Engineer: This site asks an antibody to cover greasy helical surface while also satisfying a rim of lysines, arginines and acidic residues. The target is a PIN domain-containing protein from Euryarchaeota.

Target sequence: MNLFIDSVVWIGAKLKNDQWHEASVKIINKFIKRDIKKVYVTDHIILESVNFILRKGGFDAALEMLNIFENHDRIEKINIDEITFARASTIFSKYPGLSITDASTVAVMEELGIKKVYSFDKGFDMIDWVVRLK

Starting antibody Fv: VH: EVKLEESGGGLVQPGGSMKLSCVASGFTLKNLIMNWVRQSPEKGLDWVAEIDAMFFDDVTHYAESVKGRFTISRDDSKNSVYLQMNNLRPEDTGIYYCTPIGFKPSYWGQGTLVTVSA VL: DVVMTQTPLSLPVSLGDQASISCRSSQSLVHLINIPYLHWFLQKPGQSPKLLIYKLSKLASGVPERFSGSGSGTDFTLKISRVEAEDLGVYFCSQGEDFPPTFGGGTKLEIK

Here is the predicted structure of the unmutated complex.
Amino acid sequence: MNLFIDSVVWIGAKLKNDQWHEASVKIINKFIKRDIKKVYVTDHIILESVNFILRKGGFDAALEMLNIFENHDRIEKINIDEITFARASTIFSKYPGLSITDASTVAVMEELGIKKVYSFDKGFDMIDWVVRLK
Amino acid sequence: EVKLEESGGGLVQPGGSMKLSCVASGFTLKNLIMNWVRQSPEKGLDWVAEIDAMFFDDVTHYAESVKGRFTISRDDSKNSVYLQMNNLRPEDTGIYYCTPIGFKPSYWGQGTLVTVSA
Amino acid sequence: DVVMTQTPLSLPVSLGDQASISCRSSQSLVHLINIPYLHWFLQKPGQSPKLLIYKLSKLASGVPERFSGSGSGTDFTLKISRVEAEDLGVYFCSQGEDFPPTFGGGTKLEIK
């Protein structure tokens, strides 16, 4: 099963003091144990996750997170191009409470036909075809 | 320079045990999925085991043919991966490679020969 | 497990020939929404395997453009537009799409 993992989960798993730490670790363990076949992340999710970890967890934690995104075989990175970002902007405008990063995730999910995302952000629930997992 | 170096192979009788080592230099094994893959003339390339650790605990998976007999492990302080092989069988004979397999990155060592023969 | 079947087992060529090696999977690796983790390796005599092509068609670093990969569904092909002496050896396909990773039986490219 292929799915997205949102920045809040990556951040929560990496930062021990994050409110979502325990739940995020359980999600990442499902991926490592191969209950999840492949995980998609956008370049926006990477930037948001690494920058947040840099500010809250320091350089070494941020560098480790970046290395995981760059080097883990079963994490597929998707670059957001101009057309996809235009679609993300439309989604952002339509659904108050989604961040632009979340809207860009939805745009890529739509393009790839992927319906599932692990996230603690209830904003995804506004979109009827998106299945938010936690 | 980037290098993976396997060692510890040799001749062993059926039912015996052996431990293989793999040391990386020029790159860090931490946060990579590392594998043992073996090669024999009769079976070709044959995946044996993987070890993956993203943040905390190592997670391991094994080929059905070796499950319960082989144990993969790693030591990040030595930049090394190991394969403990117990209750060895003649069909375990082959050249054993330590490798991430994939393309992020793609490195293979030169291999270490394991021969299981009466 | 996904069985990877390569043909031919041996491919004799003259230098400068085109070469084509086939790999077939026991189940579809190509989905409408993603590029499969289908890879090609070359093992030269006395050496370990080295990556040539990853994710169906992408050339590994330092691999010349005379190599190409293609395919869909269950059928995949490695092509060499003009064989050189350094291309001789055994070619393996592999899949990392469906766990566990599995390999083809190999195709030996050799001078006839």
């Amino acid at each position: 099963m292929n799915l997205f993992i949102d920045s809040v989960v990556w951040i929560g798993a990496k930062l021990k003091n994050d409110q979502w730490h325990e739940a995020s670790v359980k999600i990442i363990n499902k991926f490592i144990k191969r209950d999840i076949k492949k995980v998609y992340v956008t370049d926006h999710i990477i930037l948001e996750s690494v920058n947040f970890i840099l500010r809250k967890g320091g350089f070494d934690a941020a560098l480790e997170m970046l290395n995981i995104f760059e080097n883990h075989d079963r994490i597929e990175k998707i670059n957001i191009d101009e057309i996809t970002f235009a679609r993300a902007s439309t989604i952002f405008s339509k659904y108050p409470g989604l961040s632009i990063t979340d809207a860009s995730t939805v745009a890529v999910m739509e393009e790839l036909g992927i319906k599932k995302v692990y996230s603690f952000d209830k904003g995804f629930d506004m979109i009827d075809w998106v299945v938010r997992l936690k | 320079e980037v290098k993976l170096e396997e060692s510890g192979g040799g001749l062993v009788q059926p039912g015996g045990s052996m431990k293989l080592s793999c040391v990386a230099s020029g790159f860090t094994l931490k946060n990579l999925i590392m594998n043992w893959v073996r090669q024999s003339p009769e079976k070709g390339l044959d995946w044996v085991a993987e070890i993956d650790a993203m943040f905390f605990d190592d997670v391991t998976h094994y080929a059905e043919s070796v499950k319960g007999r082989f144990t993969i492990s790693r030591d990040d302080s030595k930049n090394s991966v190991y394969l403990q092989m117990n209750n060895l069988r003649p069909e375990d004979t082959g050249i054993y490679y330590c490798t991430p397999i994939g393309f992020k990155p793609s490195y293979w060592g030169q291999g270490t020969l394991v021969t299981v023969s009466a | 497990d996904v069985v990877m079947t390569q043909t031919p087992l041996s491919l004799p060529v003259s230098l400068g020939d085109q070469a084509s090696i086939s790999c077939r999977s026991s189940q579809s690796l190509v989905h409408l929404i993603n590029i499969p983790y289908l890879h090609w390796f070359l093992q030269k005599p006395g050496q370990s395997p080295k990556l040539l092509i990853y994710k169906l068609s992408k050339l590994a670093s330092g691999v010349p453009e005379r190599f190409s990969g293609s395919g869909s569904g269950t059928d995949f092909t490695l092509k060499i537009s003009r064989v050189e002496a350094e291309d001789l050896g055994v070619y393996f396909c592999s899949q990392g799409e469906d766990f566990p990773p599995t390999f083809g039986g190999g195709t030996k490219l050799e001078i006839k």

H: and L: mark the binder's heavy and light chains, numbered sequentially along each, and residues without a prefix belong to the target. What is our evidence?

Analyst: Every structure and outcome here is computed by prediction, and none is measured.

Engineer: The first round is H:K30→N, in CDR-H1, where the lysine only grazes E64. Is the variant predicted to bind more tightly than the starting design?

Analyst: No, predicted binding is weaker, and no reliable pose emerges. The lysine's attraction to E64 may matter, though so faint a contact explains little.

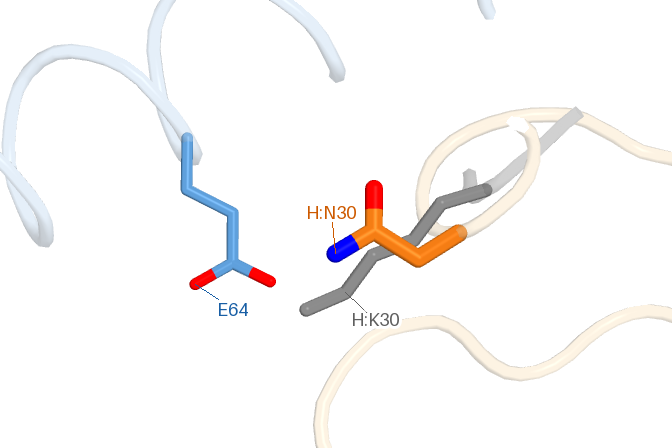
H:K30→N near E64, with the old side chain gray, the new one orange and target residues blue. These views use one predicted model apiece and draw its polar contacts as dashes; only those that persist from model to model count as bonds in the text.

Engineer: Consider L:F99→Y, in CDR-L3, where the phenylalanine rests against R34. Does it raise, lower or preserve predicted binding?

Analyst: It lowers it sharply. The model cannot place the binder with confidence. Perhaps the added hydroxyl finds neither room nor a partner.

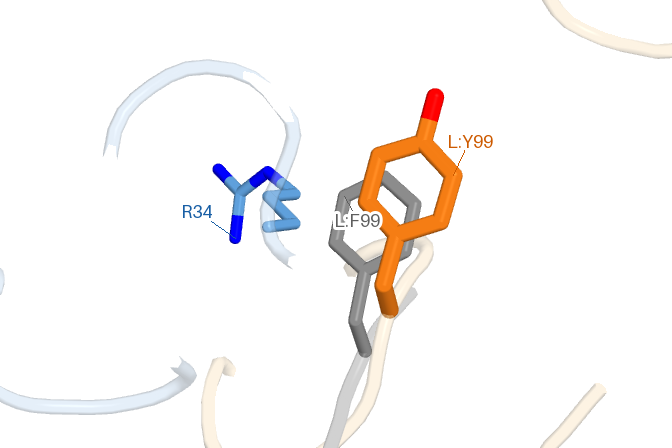
L:F99→Y beside R34.

Engineer: Next is H:F103→Y/L:L32→A/L:D98→E. H:F103 in CDR-H3 brushes D73, L:L32 in CDR-L1 has no consistent contact, and L:D98 forms a salt bridge with K37. How does this compare with the running best?

Analyst: It is predicted to bind better and becomes the running best. The tyrosine brushes D73 and E76, the alanine has no lasting contact, and the glutamate keeps the K37 bridge. Such small changes don't explain the gain, and no single substitution can take credit.

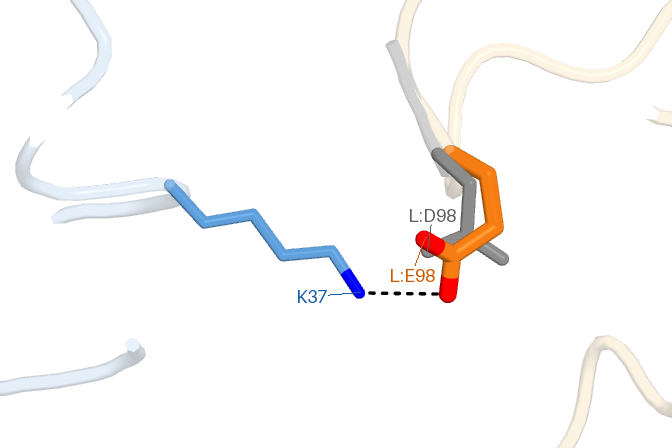
L:D98→E beside K37.

Engineer: Take H:D52→S/H:V59→I/L:F99→L. In CDR-H2, H:D52 lies against I32 and H72, hydrogen-bonds to H72 and pairs with R74, while H:V59 touches I32 and K33. L:F99 rests on R34. What is the predicted consequence?

Analyst: Decline, and a steep one, leaving no trustworthy pose. Serine cannot form the R74 salt bridge, which is a plausible cause, but the other substitutions may share the blame.

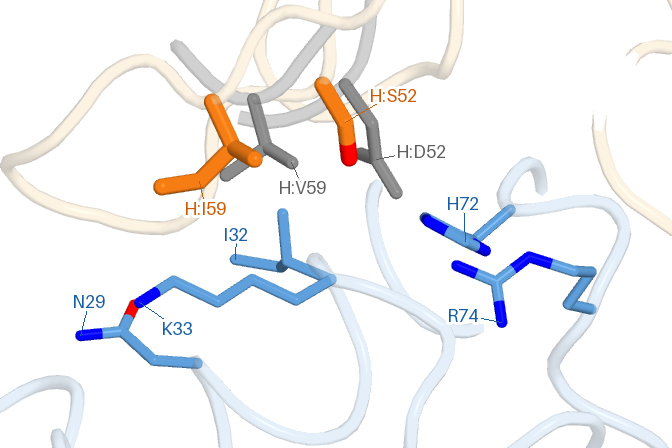
H:D52→S/H:V59→I with I32, K33, H72 and R74.

Engineer: Now L:Y37→W/L:E97→R/L:F99→W. L:Y37, in CDR-L1, leans on K38 and hydrogen-bonds to E76. L:E97 bridges to K37 and K38, and L:F99 meets R34. Does this improve predicted recognition?

Analyst: No, it worsens greatly, and the pose is uncertain. Arginine beside two lysines probably turns attraction into repulsion, and the tryptophans may crowd the interface. These effects can't be separated.

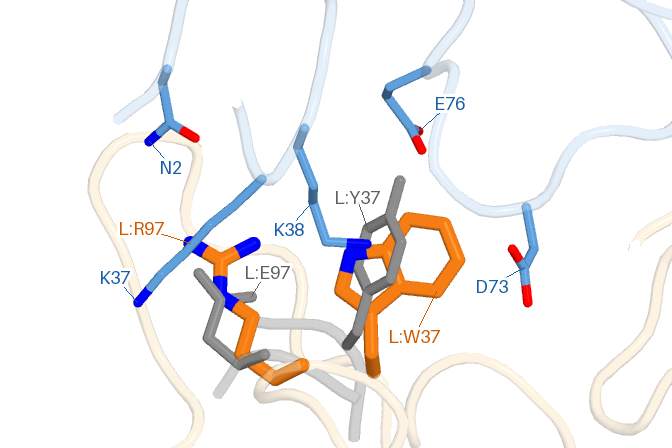
L:Y37→W/L:E97→R with K37, K38, D73 and E76.

Engineer: What about H:F55→Y/H:K104→Q/L:E97→W? H:F55, in CDR-H2, nestles among A13, K14, M65 and I68. H:K104 touches E70 and N71 and hydrogen-bonds to the I75 backbone, while L:E97 pairs with K37 and K38. Tighter or looser?

Analyst: Much looser, the model predicts, with no dependable pose. Two charges disappear and a hydroxyl is added at a mostly nonpolar patch, any of which could be costly.

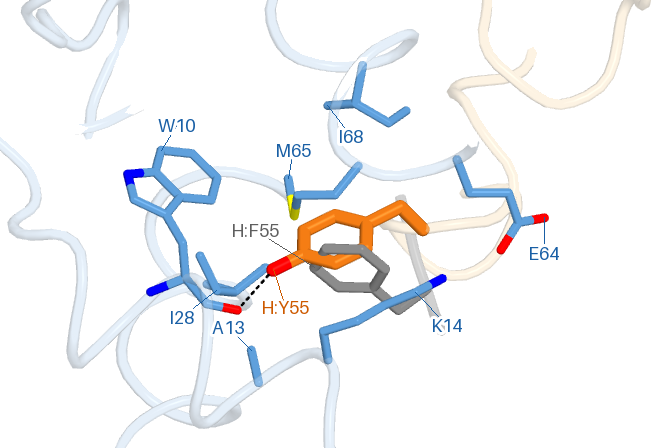
H:F55→Y among A13, K14, M65 and I68.

Engineer: H:D57→L changes a CDR-H2 aspartate with no regular target contact. Is it expected to bind more tightly than the running best?

Analyst: Yes, predicted binding is tighter, and it is carried forward. Leucine lies along V25, I28, N29 and I32, a largely hydrophobic helix face that likely suits it better than a carboxylate. H:F56 shifts from V25 toward K16 and H21, while H:M54 loses W10 and H:K30 loses a salt bridge with E64.

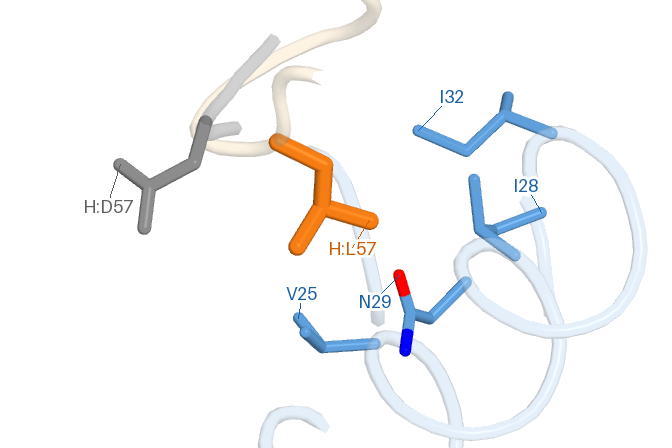
H:D57→L with V25, I28, N29 and I32.

Engineer: Consider H:F55→A. The ring now contacts W10, A13, K14, I28, M65 and I68. Does this raise, lower or preserve predicted binding?

Analyst: It lowers it heavily. Alanine only skims K14, E64 and I68. H:F56 moves toward A13 and the H:K30 bridge returns, but apparently neither makes up for the emptied pocket.

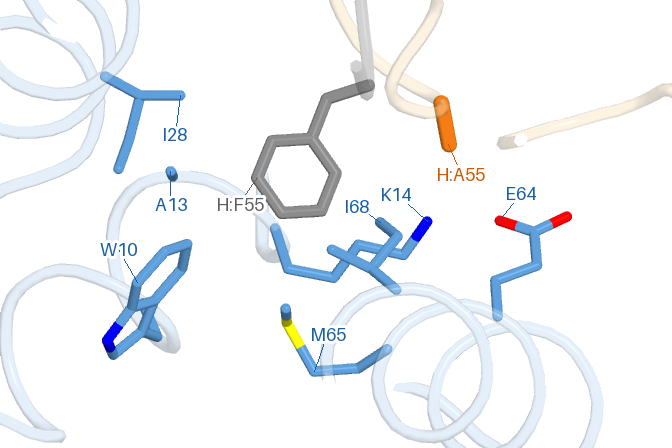
H:F55→A with W10, A13, K14, I28, M65 and I68.

Engineer: H:I33, in CDR-H1, sits against H72. Following H:I33→V, how does the binder compare?

Analyst: It is predicted to bind comparably, so the running best keeps isoleucine. Valine still reaches H72, suggesting that the extra carbon adds little.

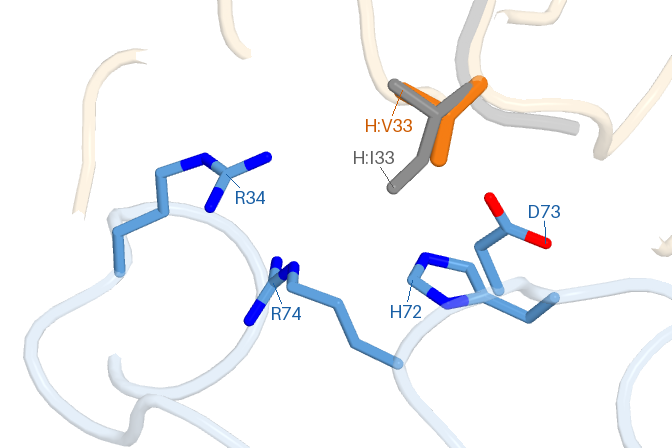
H:I33→V near R34, H72, D73 and R74.

Engineer: H:D52→E lengthens the acid that lies against I32 and H72 and bonds to H72 and R74. What is the predicted consequence?

Analyst: Decline, a large one. Glutamate keeps the hydrogen bond and salt bridge but loses the snug contact with I32 and H72. Its neighbours shift too, with H:N31 leaving E64 and I68, and H:M54 leaving I28. The extra length probably disturbs the surrounding fit.

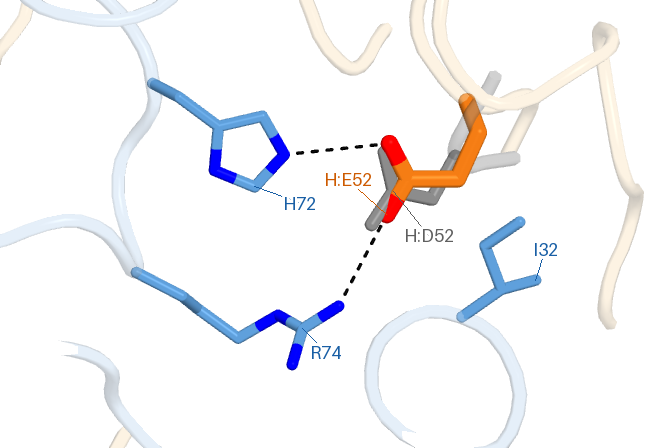
H:D52→E with I32, H72 and R74.

Engineer: H:L57→V shortens the side chain covering V25, I28, N29 and I32. Does predicted recognition improve?

Analyst: No, it is about the same, and leucine stays. Valine touches only N29 and I32, so having a nonpolar group here instead of aspartate may matter more than its reach.

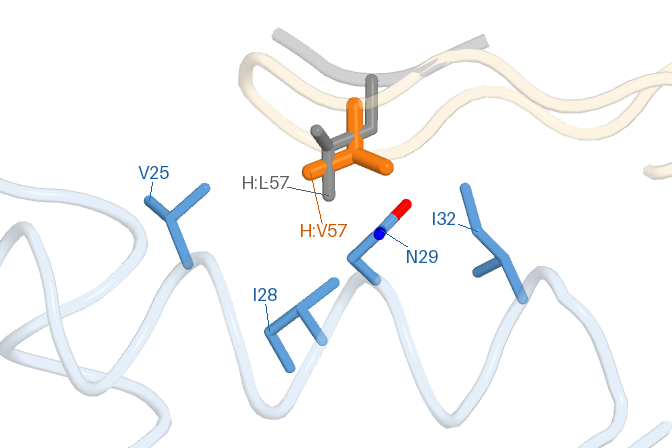
H:L57→V with V25, I28, N29 and I32.

Engineer: L:Y37→E replaces the tyrosine that leans on K38 and hydrogen-bonds to E76 and the D73 backbone. Tighter or looser?

Analyst: Tighter, by prediction, making this the running best. Glutamate forms a salt bridge with K38, while L:E97 loses its own bridge to that lysine. The new pairing seems to outweigh both the lost hydrogen bonds and the like charge of nearby E76.

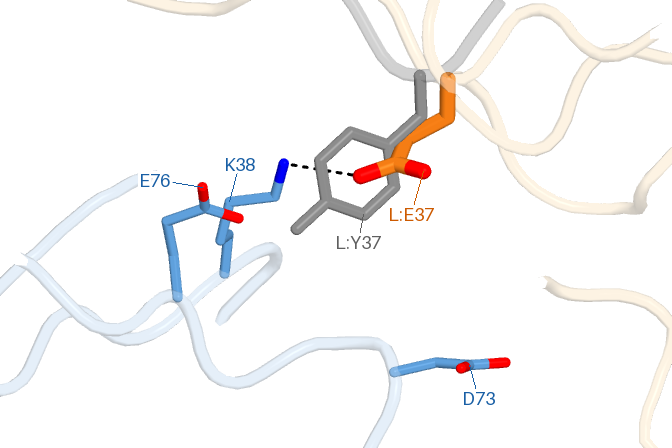
L:Y37→E with K38, D73 and E76.

Engineer: Next, H:M54→I/H:D58→Q/L:H31→D. In CDR-H2, H:M54 contacts I28, F31, I32, I68 and H72, and H:D58 grazes I32. L:H31, in CDR-L1, hydrogen-bonds to K37. Is this predicted to bind more tightly than the running best?

Analyst: Yes, and all three are carried forward. Isoleucine keeps the methionine's partners except I68, and glutamine still only grazes I32. L:D31 bridges to K38 and hydrogen-bonds to Y40, L:A32 settles onto Y40 and I114, and L:E97 gains a backbone hydrogen bond to K37. Against that, H:F55 loses W10 and I28, and H:H61 loses a hydrogen bond to the K33 backbone. Closer light-chain contact is a plausible reason, but no substitution is isolated.

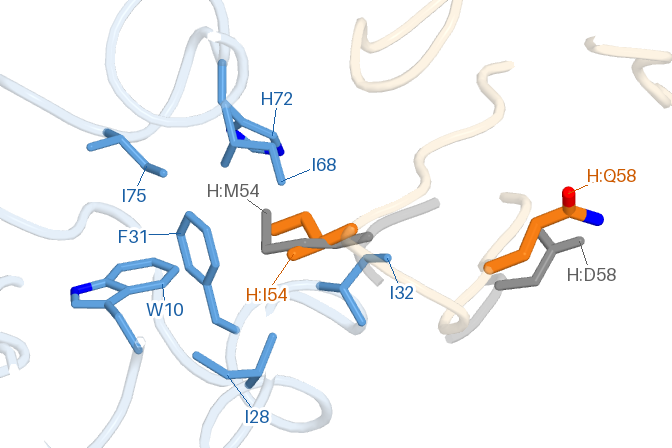
H:M54→I/H:D58→Q with I28, F31, I32, I68 and H72.

Engineer: Consider H:D52→L, at the aspartate that fits against I32 and H72 and bonds to H72 and R74. Does it raise, lower or preserve predicted binding?

Analyst: It lowers it. Leucine retains the packing but gives up the hydrogen bond and salt bridge. Taken with the glutamate result, this suggests the position needs both compact shape and negative charge.

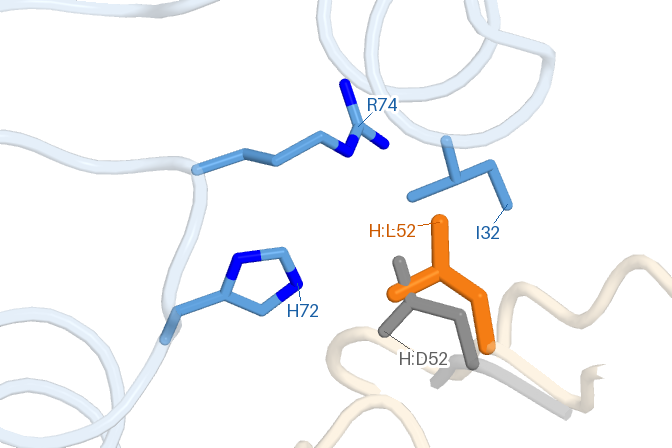
H:D52→L with I32, H72 and R74.

Engineer: H:D52→L/H:K104→R/H:P105→L combines that replacement of the R74 partner with two in CDR-H3. H:K104 touches N71 and hydrogen-bonds to the backbone of H72 and I75, while H:P105 has no stable contact. How does it compare with the running best?

Analyst: It is predicted to bind worse and is set aside. Arginine adds a hydrogen bond to the F69 backbone, H:L105 reaches N71, and H:I33 meets R74, but L:D31 and L:E97 lose their hydrogen bonds to Y40 and K37. H:L52 again lacks the polar bonds, which could account for the decline, so the merit of the CDR-H3 substitutions remains unclear.

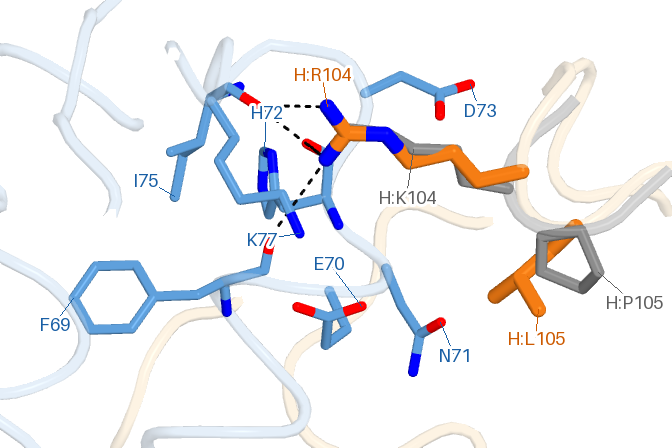
H:K104→R/H:P105→L with F69, N71, H72 and I75.

Engineer: Which design is best overall?

Analyst: The one from round thirteen, carrying H:M54→I/H:D57→L/H:D58→Q/H:F103→Y/L:H31→D/L:L32→A/L:Y37→E/L:D98→E. It is predicted to bind far better than the start, with a confidently modelled interface.

Final sequences: VH: EVKLEESGGGLVQPGGSMKLSCVASGFTLKNLIMNWVRQSPEKGLDWVAEIDAIFFLQVTHYAESVKGRFTISRDDSKNSVYLQMNNLRPEDTGIYYCTPIGYKPSYWGQGTLVTVSA VL: DVVMTQTPLSLPVSLGDQASISCRSSQSLVDAINIPELHWFLQKPGQSPKLLIYKLSKLASGVPERFSGSGSGTDFTLKISRVEAEDLGVYFCSQGEEFPPTFGGGTKLEIK

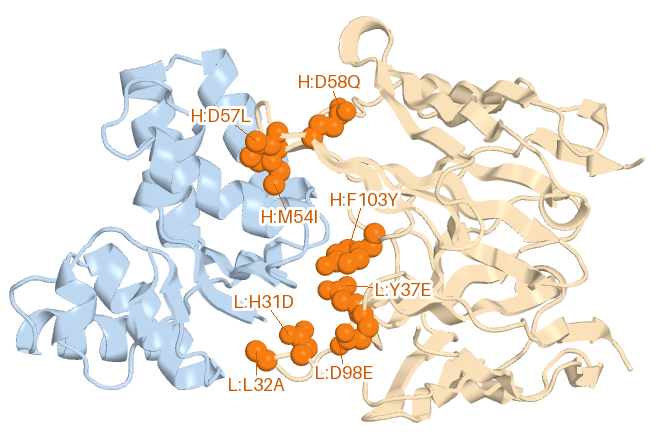
The whole final complex, with the target pale blue, the binder pale orange and side chains that differ from the start as orange spheres.

Engineer: So what does this target want from a binder?

Analyst: The predictions favor a hydrophobic CDR-H2 against the helices: phenylalanine at H:55 for A13, K14, M65 and I68, leucine or valine at H:57 beside I32, and a nonpolar H:54. Beside these, they favor aspartate at H:52, short and charged, for H72 and R74.

On the light chain they favor acids facing K37 and K38. The clearest case is L:E37, with L:D31, L:E97 and L:E98 supported only by contacts and combined substitutions. They also favor keeping L:F99 against R34 and lysine at H:30, while H:33 accepts isoleucine or valine.

They argue against shrinking H:55, lengthening or neutralizing H:52, leaving aspartate at H:57, adding a hydroxyl at L:99 and, less certainly, giving up the negative charge at L:97.